# Mutating an antibody Fv against an EVE domain-containing protein

The binder covered a largely helical surface of its target, a bacterial EVE domain-containing protein. Hydrophobic side chains lay among acidic ones there, with the target's N-terminal segment alongside. All structures and binding effects described here were computed rather than measured, and may be mistaken.

Target sequence: MKPIRVFLLKGKESMIDHVKSIQTLGCAYWKKSRNKKLEVGDICYLYLIGKGHYQVRYRLEVVDTSCVREDSSCWITPFQADENCYKLIPTFTMYEGKELSLDTLEEIGINRHTQFKELNEFQEDFLNKYFE

Starting Fv: VH: DVQLVESGGGLVQPGGSRKLSCAASGFTFSKYAMHWVRQAPEMGLEWVAYISDDGLRRYYGDTVKGRFTISRDNPKNTLFLQMTSLRSEDTAMYYCAREASEKFFEDPFFQYWGQGTSVTVSS VL: NIMLTQSPSSLAVSAGERVTMSCKSTQSFLIRILNQNPLAWYQQKPGQSPKLLIYWGSNRASGVPDRFTGSGSGTDFTLTINSVQPEDLAVYYCHQALDGNTFGGGTKLEIK

In silico complex, binder last:
Amino acid sequence: MKPIRVFLLKGKESMIDHVKSIQTLGCAYWKKSRNKKLEVGDICYLYLIGKGHYQVRYRLEVVDTSCVREDSSCWITPFQADENCYKLIPTFTMYEGKELSLDTLEEIGINRHTQFKELNEFQEDFLNKYFE
Amino acid sequence: DVQLVESGGGLVQPGGSRKLSCAASGFTFSKYAMHWVRQAPEMGLEWVAYISDDGLRRYYGDTVKGRFTISRDNPKNTLFLQMTSLRSEDTAMYYCAREASEKFFEDPFFQYWGQGTSVTVSS
Amino acid sequence: NIMLTQSPSSLAVSAGERVTMSCKSTQSFLIRILNQNPLAWYQQKPGQSPKLLIYWGSNRASGVPDRFTGSGSGTDFTLTINSVQPEDLAVYYCHQALDGNTFGGGTKLEIK
């Protein structure tokens, strides 16, 4: 079985209502970028910026690396169609607590400016405790 | 009683390959994360690699990343370290080590250690 | 890039004396919501594998004598042996488990 990689991913709620996408569509869509190279089976902990969050809220799994994004109803800014997106599904319900702030992430070694980062074993185990 | 027994060491040429094994007994192997730690002659300890209980999470030290592969066979209670592109600085005693706790993340510290197996990389 | 610096590199004491040794890191380990530091101490006697002594900064592992005490927080940690015994001849290593599992360089304890 292929080893699983685990990442921190940040999302701005001011651009796309990611919570609405996950709750109503069962998934989130993510644009590809040069430094964001995901594979099917990768795990992403989603830190949400804005709308009273400022927390890691979801543990997501990448299930498709070449899909058409279908979340136009969830965009707050003008929708940008994309036929080659990542599709991610939640592996557990939303974390609704206050313990997974940037302060906590920094204490476990995740730089506050990081938008995307592969996690080490301690960071992954720490976050996973909140999504059991 | 918890027991970890490493094997597969020996003399190997630079650029060569070698696969180390660690036989585990006295505990439910499939419930514990495992590590490899090495010690060069008359030197300190260096962490080499980690593998989760189910084998799906794997992490490596910077000095071995891309050259070494950790794996496990849970039905056979065996941990492995596949080493490739070996260098003289890989010469060391190699220990397998078990984390202290069965549960996910409770104690990321090395409670049980094997006796080690020696790898010498020499022309 | 967490570095651990142990001091002294070696020392020799008489049996019965109190010994302290230091482990300092380039980065704080305190995780406030756990009130814990992911730092451990190991003992390695001549010709033997390492043995866990102290975990989470100050907890003694099972079977470790009361004379061994871990203390400190953040960046500065200390291992203390209140009354050294002949069998305590060893190298002592600190270990951080926060990022990449780094060991200190060790403190060698000799008994006069």
């Amino acid at each position: 079985m292929k080893p699983i990689r685990v990442f921190l991913l940040k999302g701005k709620e001011s651009m796309i209502d990611h919570v609405k996408s996950i709750q109503t569509l069962g998934c989130a869509y993510w644009k590809k970028s040069r430094n964001k190279k995901l594979e099917v089976g990768d795990i992403c902990y989603l830190y949400l910026i804005g709308k009273g969050h400022y927390q890691v809220r979801y543990r997501l799994e990448v299930v498709d690396t070449s899909c058409v994004r279908e979340d136009s109803s969830c965009w707050i800014t003008p929708f940008q169609a994309d036929e080659n997106c990542y599709k991610l599904i939640p592996t557990f319900t939303m974390y609704e607590g206050k313990e997974l702030s940037l302060d906590t992430l920094e204490e476990i070694g995740i730089n506050r400016h990081t938008q995307f980062k592969e996690l080490n074993e301690f960071q992954e185990d720490f976050l996973n405790k909140y999504f059991e | 009683d918890v027991q970890l027994v490493e094997s597969g060491g020996g003399l190997v040429q630079p650029g060569g390959s070698r696969k180390l094994s660690c036989a585990a007994s006295g505990f439910t192997f499939s419930k514990y994360a495992m590590h490899w730690v090495r010690q060069a002659p008359e030197m300190g300890l260096e962490w080499v690699a980690y593998i989760s209980d189910d084998g799906l999470r794997r992490y490596y030290g910077d000095t071995v990343k891309g050259r070494f592969t950790i794996s496990r066979d849970n039905p056979k209670n065996t941990l492995f370290l596949q080493m490739t592109s070996l260098r003289s600085e890989d010469t060391a005693m190699y220990y397998c080590a078990r984390e202290a706790s069965e549960k996910f993340f409770e104690d990321p510290f090395f409670q049980y250690w094997g006796q080690g197996t020696s790898v010498t990389v020499s022309s | 890039n967490i570095m651990l610096t142990q001091s002294p590199s070696s020392l020799a004491v008489s049996a019965g004396e109190r010994v302290t040794m230091s482990c300092k890191s380039t980065q704080s380990f305190l995780i406030r919501i756990l009130n814990q530091n992911p730092l451990a101490w190991y003992q390695q006697k001549p010709g033997q594998s390492p043995k866990l002594l102290i975990y989470w900064g100050s907890n003694r592992a099972s079977g470790v004598p009361d004379r061994f005490t871990g203390s400190g927080s953040g960046t500065d940690f200390t291992l203390t042996i209140n009354s050294v015994q002949p069998e305590d001849l060893a190298v002592y290593y600190c270990h951080q488990a926060l990022d990449g599992n780094t060991f200190g360089g060790g403190t060698k304890l000799e008994i006069k």

Binder residues are marked HC for the heavy chain or LC for the light chain, and unmarked residues belong to the target. Numbering is sequential along each chain and follows no antibody scheme.

In the starting model, CDR-H2 lay against the target's N-terminus and reached E124, CDR-L1 met E107 and I108, and loops from both chains gathered around F122 and F126. Each candidate was made from the best design so far and compared with it.

## HC R57D/LC L98T

When HC R57D/LC L98T was assessed, the binder was predicted to fall far short of the starting design. HC R57 in CDR-H2 had formed a salt bridge with E124 and lain along I4, R5 and V6, while LC L98 in CDR-L3 had covered I108 and F122. The candidate could not be placed reliably. Aspartate may have repelled E124, and threonine offered less hydrophobic surface, but the two effects could not be separated.

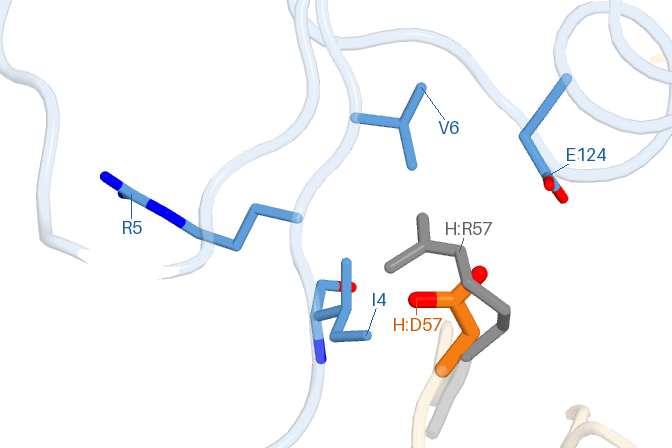
HC R57D is overlaid on the earlier pose near I4, R5, V6 and E124, with the old side chain gray, the new one orange and target residues blue. Here and below, any dashes link polar atoms that lie close in one sampled model; a bond that most other predictions lack is treated as absent in the text.

## HC R58Q

With HC R58Q, predicted binding held about steady. Glutamine rested against P3 as arginine had, suggesting that this CDR-H2 contact did not require a charge. Neighbouring HC R57 lost its contacts with I4 and R5 at little apparent cost. The mutation was not kept.

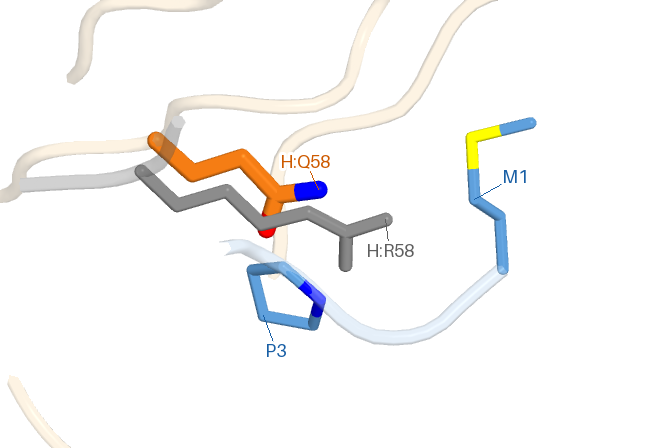
HC R58Q is shown with M1 and P3.

## HC L56I/LC L30I

Against the best design so far, HC L56I/LC L30I sharply lowered predicted affinity. HC L56 in CDR-H2 had touched M1 and I4 and shared a backbone hydrogen bond with I4, whereas LC L30 in CDR-L1 had only grazed E107. No dependable pose emerged. Isoleucine branches closer to the backbone than leucine and might have disturbed the pairing with I4, although neither mutation was tested alone.

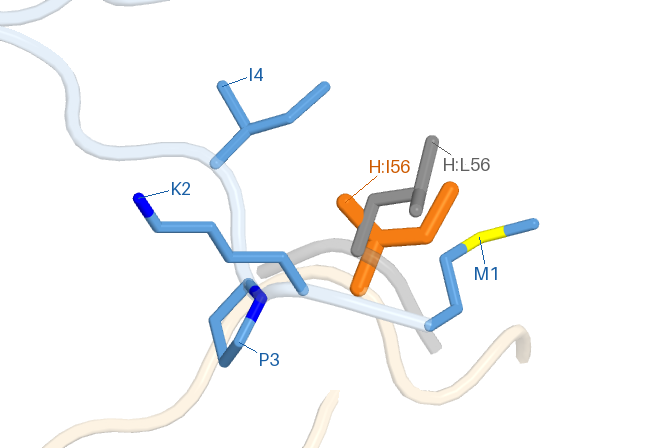
HC L56I is shown beside M1, K2, P3 and I4.

## HC R57S/HC F105L

The pair HC R57S/HC F105L ranked far below the best design so far in predicted binding. Serine lacked the reach and charge that had let HC R57 pair with E124, and leucine removed a CDR-H3 ring that had rested on D125 and F126. Either loss could have mattered, but the modelled complex was too uncertain to show the new contacts.

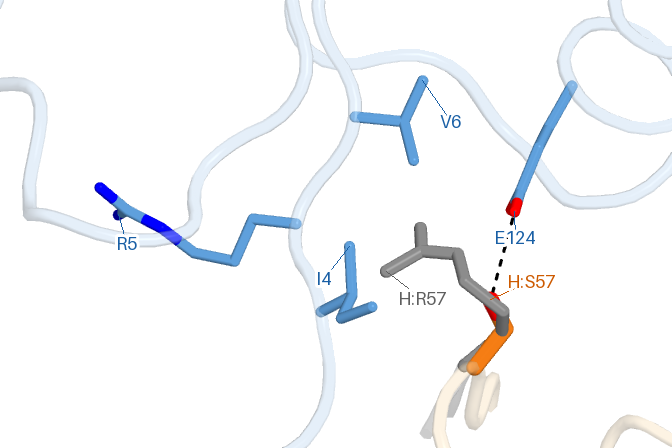
HC R57S is shown with I4, R5, V6 and E124.

## HC Y59G/LC L98A

Next, HC Y59G/LC L98A was examined, and computed binding was greatly diminished. HC Y59 in CDR-H2 had hydrogen-bonded to the backbone of L119 and leaned on N120 and E121, while LC L98 had contacted I108 and F122. The candidate gave no trustworthy pose. Cutting both side chains back probably removed surface that helped seat the Fv.

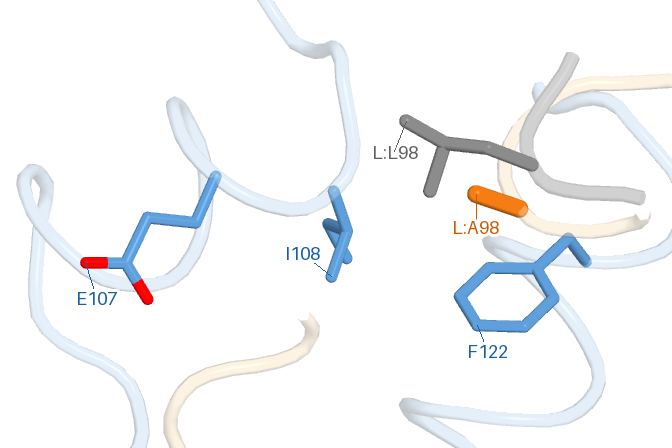
LC L98A is overlaid on the earlier pose near E107, I108 and F122.

## HC R58W/LC L34M

On assessment, HC R58W/LC L34M was predicted to underperform the best design so far by a wide margin. HC R58 had touched P3, and LC L34 in CDR-L1 had touched F126. Their replacements could not be located with confidence. Tryptophan may have been too bulky, or flexible methionine a poorer partner for F126. The starting design still stood.

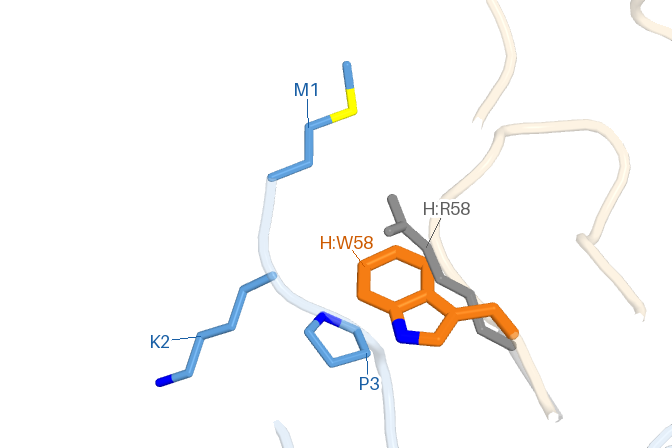
HC R58W is shown with M1, K2 and P3.

## HC F104P

With HC F104P, predicted binding improved. Phenylalanine at this CDR-H3 position had lain against E132, which proline scarcely reached. Elsewhere, HC R57 gained a salt bridge with D125 while giving up its hydrogen bond to I4 and its contacts with R5 and V6. Proline restricts the backbone, so the benefit may have come from the shape of the loop. The mutation was carried forward.

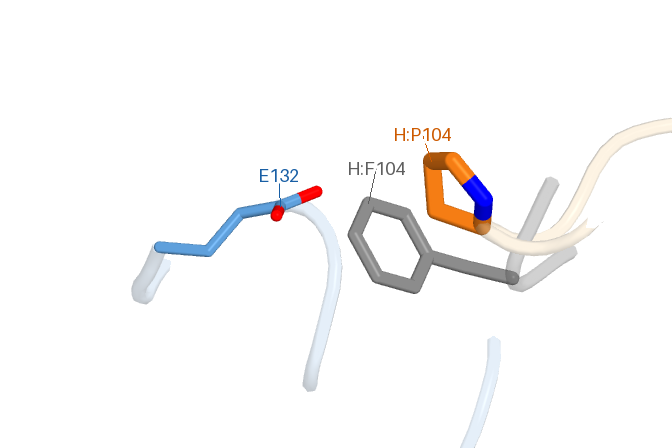
HC F104P is shown with E132.

## HC F105T/LC P38V

Relative to the best design so far, HC F105T/LC P38V raised predicted affinity. HC F105 had by now been only brushing D125 and F126. Threonine settled against F122, D125 and F126, made a backbone hydrogen bond to D125, and formed further hydrogen bonds with D125 and K129. Its methyl and hydroxyl groups plausibly suited this border between aromatic and charged residues.

In CDR-L1, LC V38 touched F122 as proline had. HC P104 gained contact with E121 and D125, LC I33 shifted from F126 to T104, and HC R57 lost its bridge to D125. Both mutations were kept, though their separate contributions remained unknown.

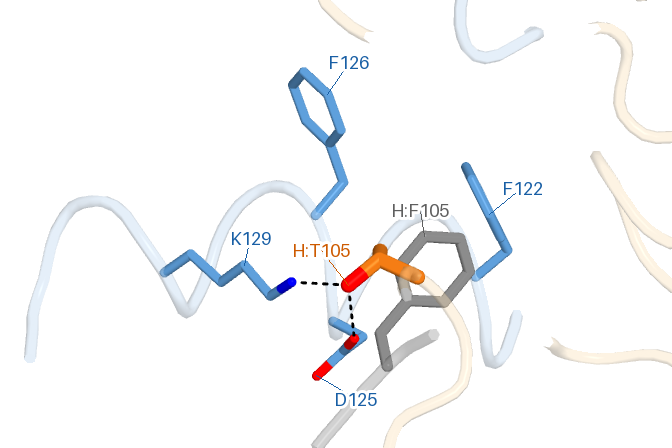
HC F105T is shown with F122, D125, F126 and K129, with the old binder overlaid on the new pose.

## LC I31S

The single mutation LC I31S placed far behind the best design so far in predicted binding. Isoleucine in CDR-L1 had spanned I108 and F122, whereas serine merely skimmed E107. LC W56 also lost contact with F122. A small polar residue probably left this hydrophobic patch poorly covered, and new contacts elsewhere with F126 and G109 did not appear to compensate.

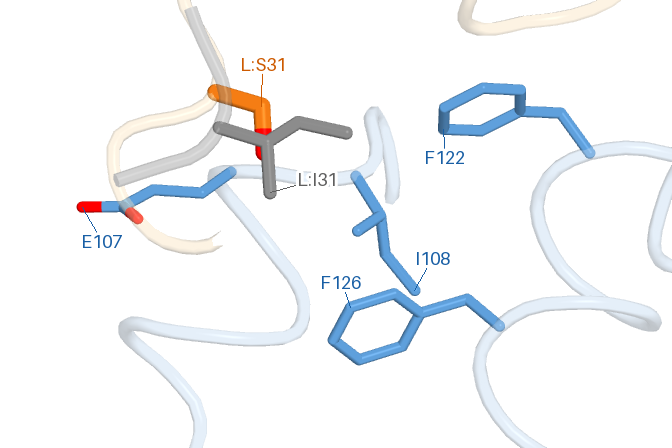
LC I31S is shown with E107, I108, F122 and F126.

## HC L56E/LC D99V

When HC L56E/LC D99V was examined, modelled binding was much reduced. HC E56 retained the backbone hydrogen bond and packing with I4 but lost M1. In CDR-L3, LC D99 had formed a salt bridge with K117 and hydrogen bonds with N120 and Q123. Valine could make none of these and only grazed G109 and N120. Losing that polar network was a plausible cause, though HC Y59 also lost contacts and neither mutation was isolated.

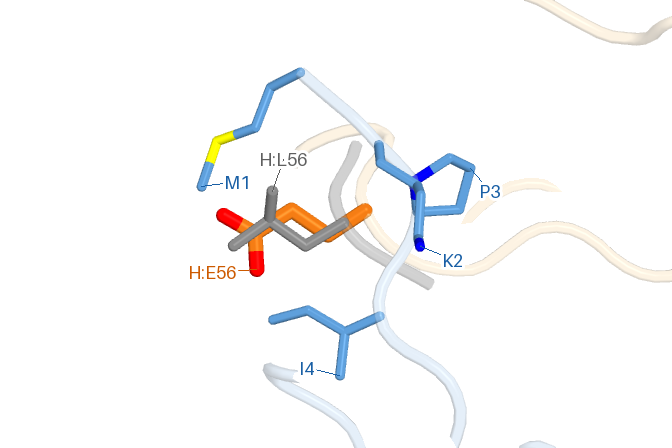
HC L56E is shown with M1, K2, P3 and I4.

## LC A97S/LC D99E

Assessed together, LC A97S/LC D99E were predicted to perform far worse than the best design so far. LC S97, like the alanine before it, hardly touched the target. LC E99 kept the bonds to K117, N120 and Q123 but no longer packed against Q123. HC Y59 lost a hydrogen bond to E124, while HC Y50 and HC R57 gained others. These modest changes did not explain so large a drop.

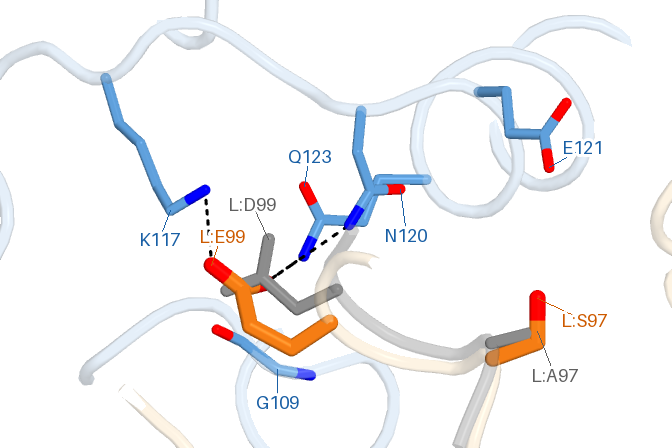
LC D99E and LC A97S are shown with G109, K117, N120, E121 and Q123.

## HC K103R

With HC K103R, computed binding strengthened. Lysine in CDR-H3 had made only glancing contact with D125. Arginine formed salt bridges with D125 and E132 and lay against K129. Its broad guanidinium group probably engaged the acids well enough to outweigh the nearby positive charge of K129. This candidate became the best design so far.

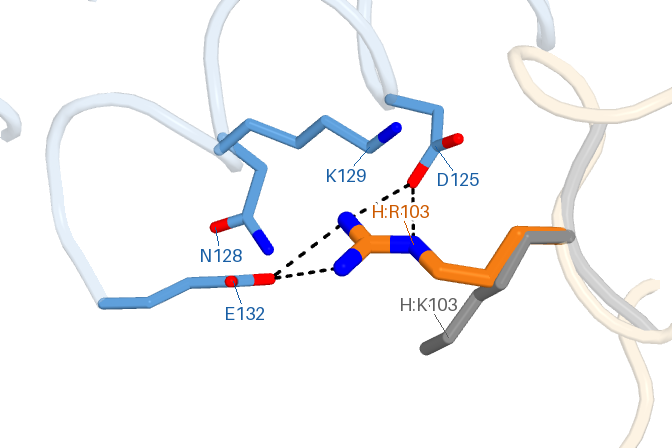
HC K103R is shown with D125, N128, K129 and E132.

## HC R58F/LC L30V

With the best design so far as the baseline, HC R58F/LC L30V lowered predicted affinity. HC F58 still met P3, and LC V30 remained at the fringe of E107, so the mutated sites offered little explanation. LC D99 lost its hydrogen bond and packing with Q123, which may indicate an indirect cost.

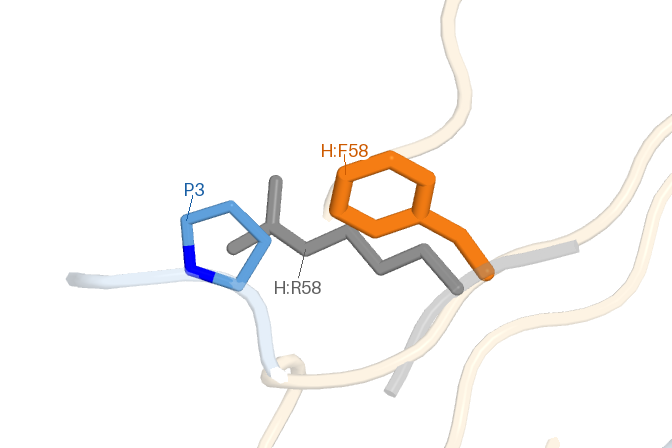
HC R58F is shown with P3.

## HC A33G/LC L30F

The pair HC A33G/LC L30F ranked above the best design so far in predicted binding. Neither HC A33 nor HC G33 in CDR-H1 made lasting contact with the target, and LC F30 only grazed E107, as leucine had. The contacts did not account for the gain, although altered loop conformation was possible. Both mutations were carried forward.

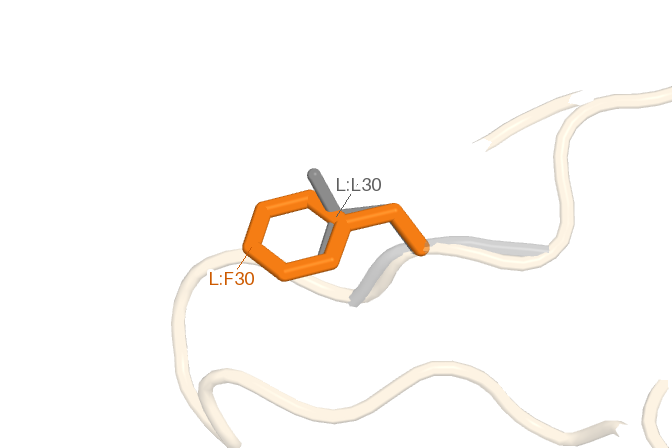
LC L30F is shown with no target residue near enough to draw.

## LC S28N

LC S28N was examined next, and predicted binding was essentially unaffected. Both serine and asparagine barely reached E107 from CDR-L1, consistent with a peripheral site that accepted either small polar residue. HC R103 lost its packing against D125 without evident penalty. The mutation was not adopted.

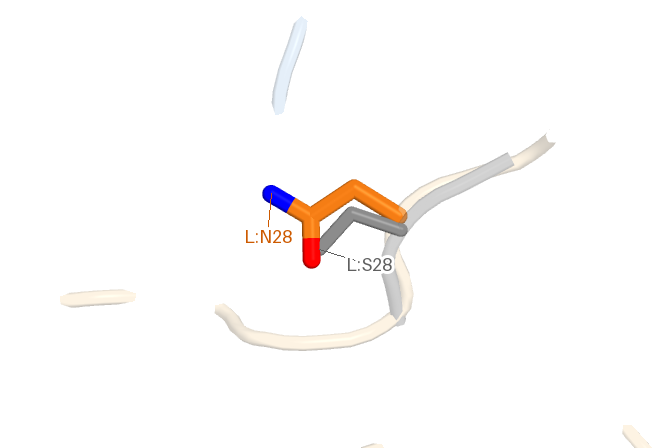
LC S28N is shown with no target residue within drawing range.

## HC P104V/HC T105F

Once assessed, HC P104V/HC T105F was predicted to underperform the best design so far. HC V104 added contacts with E121 and F122 and a backbone hydrogen bond to D125. HC F105 kept its backbone bond to D125 and touched K129, but lacked threonine's side-chain hydrogen bond and its contacts with F122 and F126. HC R103 and LC W56 also lost packing. Together, the mutations may have compromised the fit of CDR-H3 along the helix.

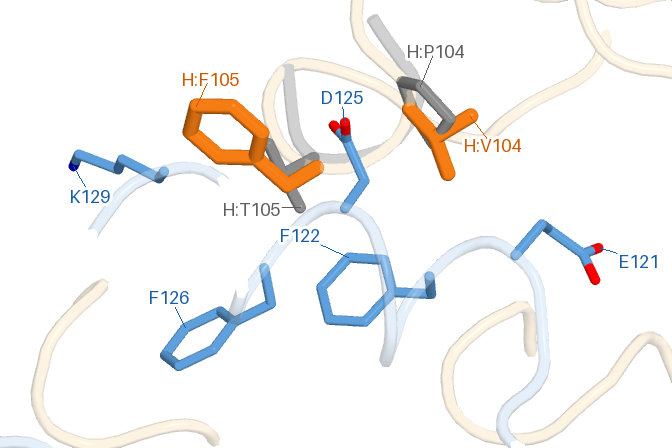
HC T105F and HC P104V are shown with E121, F122, D125, F126 and K129.

## LC N101H

With LC N101H, expected binding stayed about level. Histidine in CDR-L3 hydrogen-bonded to E121, which asparagine had by then been scarcely touching. However, HC Y59 lost its bond to the L119 backbone and LC I33 lost contact with T104, so gains and losses may have cancelled. The mutation was left out.

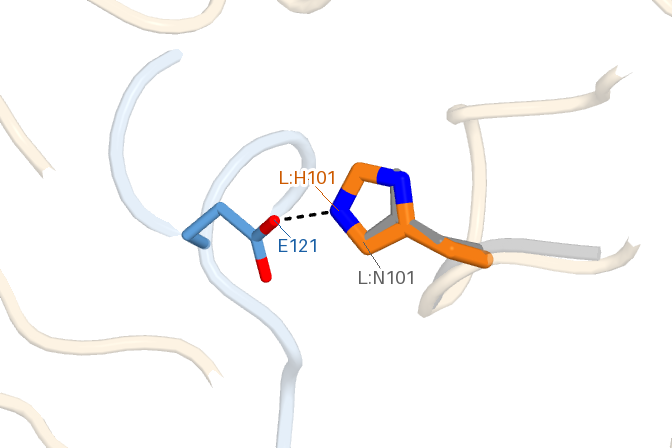
LC N101H is shown with E121.

## The final design and what this target wants

The best design overall carried HC A33G/HC K103R/HC F104P/HC F105T and LC L30F/LC P38V. It was predicted to bind far better than the starting Fv, and its interface was modelled with confidence.

Final Fv: VH: DVQLVESGGGLVQPGGSRKLSCAASGFTFSKYGMHWVRQAPEMGLEWVAYISDDGLRRYYGDTVKGRFTISRDNPKNTLFLQMTSLRSEDTAMYYCAREASERPTEDPFFQYWGQGTSVTVSS VL: NIMLTQSPSSLAVSAGERVTMSCKSTQSFFIRILNQNVLAWYQQKPGQSPKLLIYWGSNRASGVPDRFTGSGSGTDFTLTINSVQPEDLAVYYCHQALDGNTFGGGTKLEIK

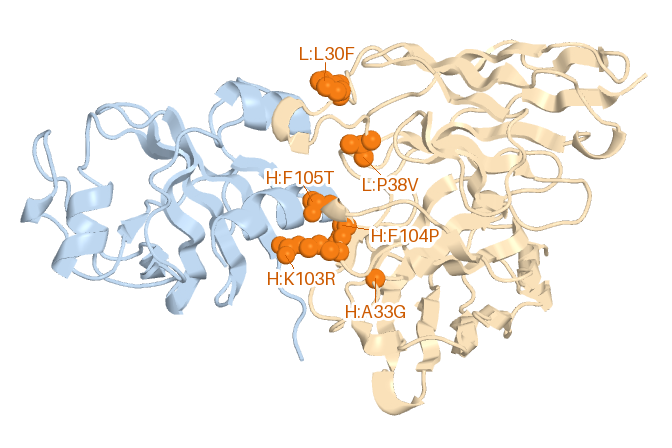
The final complex is shown with the target pale blue, the binder pale orange and side chains that differ from the start as orange spheres.

The predictions favored hydrophobic cover over I108, F122 and F126, supplied by LC I31, LC L34, LC V38, LC W56, LC L98 and HC P108. The clearest evidence came from LC I31, where serine alone was very costly. Along the neighbouring charged surface they favored arginine at HC 103 to reach D125 and E132, and proline at HC 104. They also favored a small hydrogen-bonding threonine at HC 105, introduced together with LC V38.

Around this centre, the preferred designs retained HC L56 against M1 and I4, aromatic HC Y59 beside L119, positive HC R57 and LC R32 opposite E124 and E107, and the short acid LC D99 facing K117, N120 and Q123. HC G33 and LC F30 helped as a pair, for reasons the contacts did not reveal.

The predictions argued against shrinking the hydrophobic side chains over I108 and F122, removing the charge partners of E124 or K117, replacing HC L56, or placing an aromatic residue at HC 58. Most of these warnings rested on paired mutations and could not be assigned to one position. Even conservative pairs fared poorly, so chemical similarity alone was no assurance that predicted binding would survive.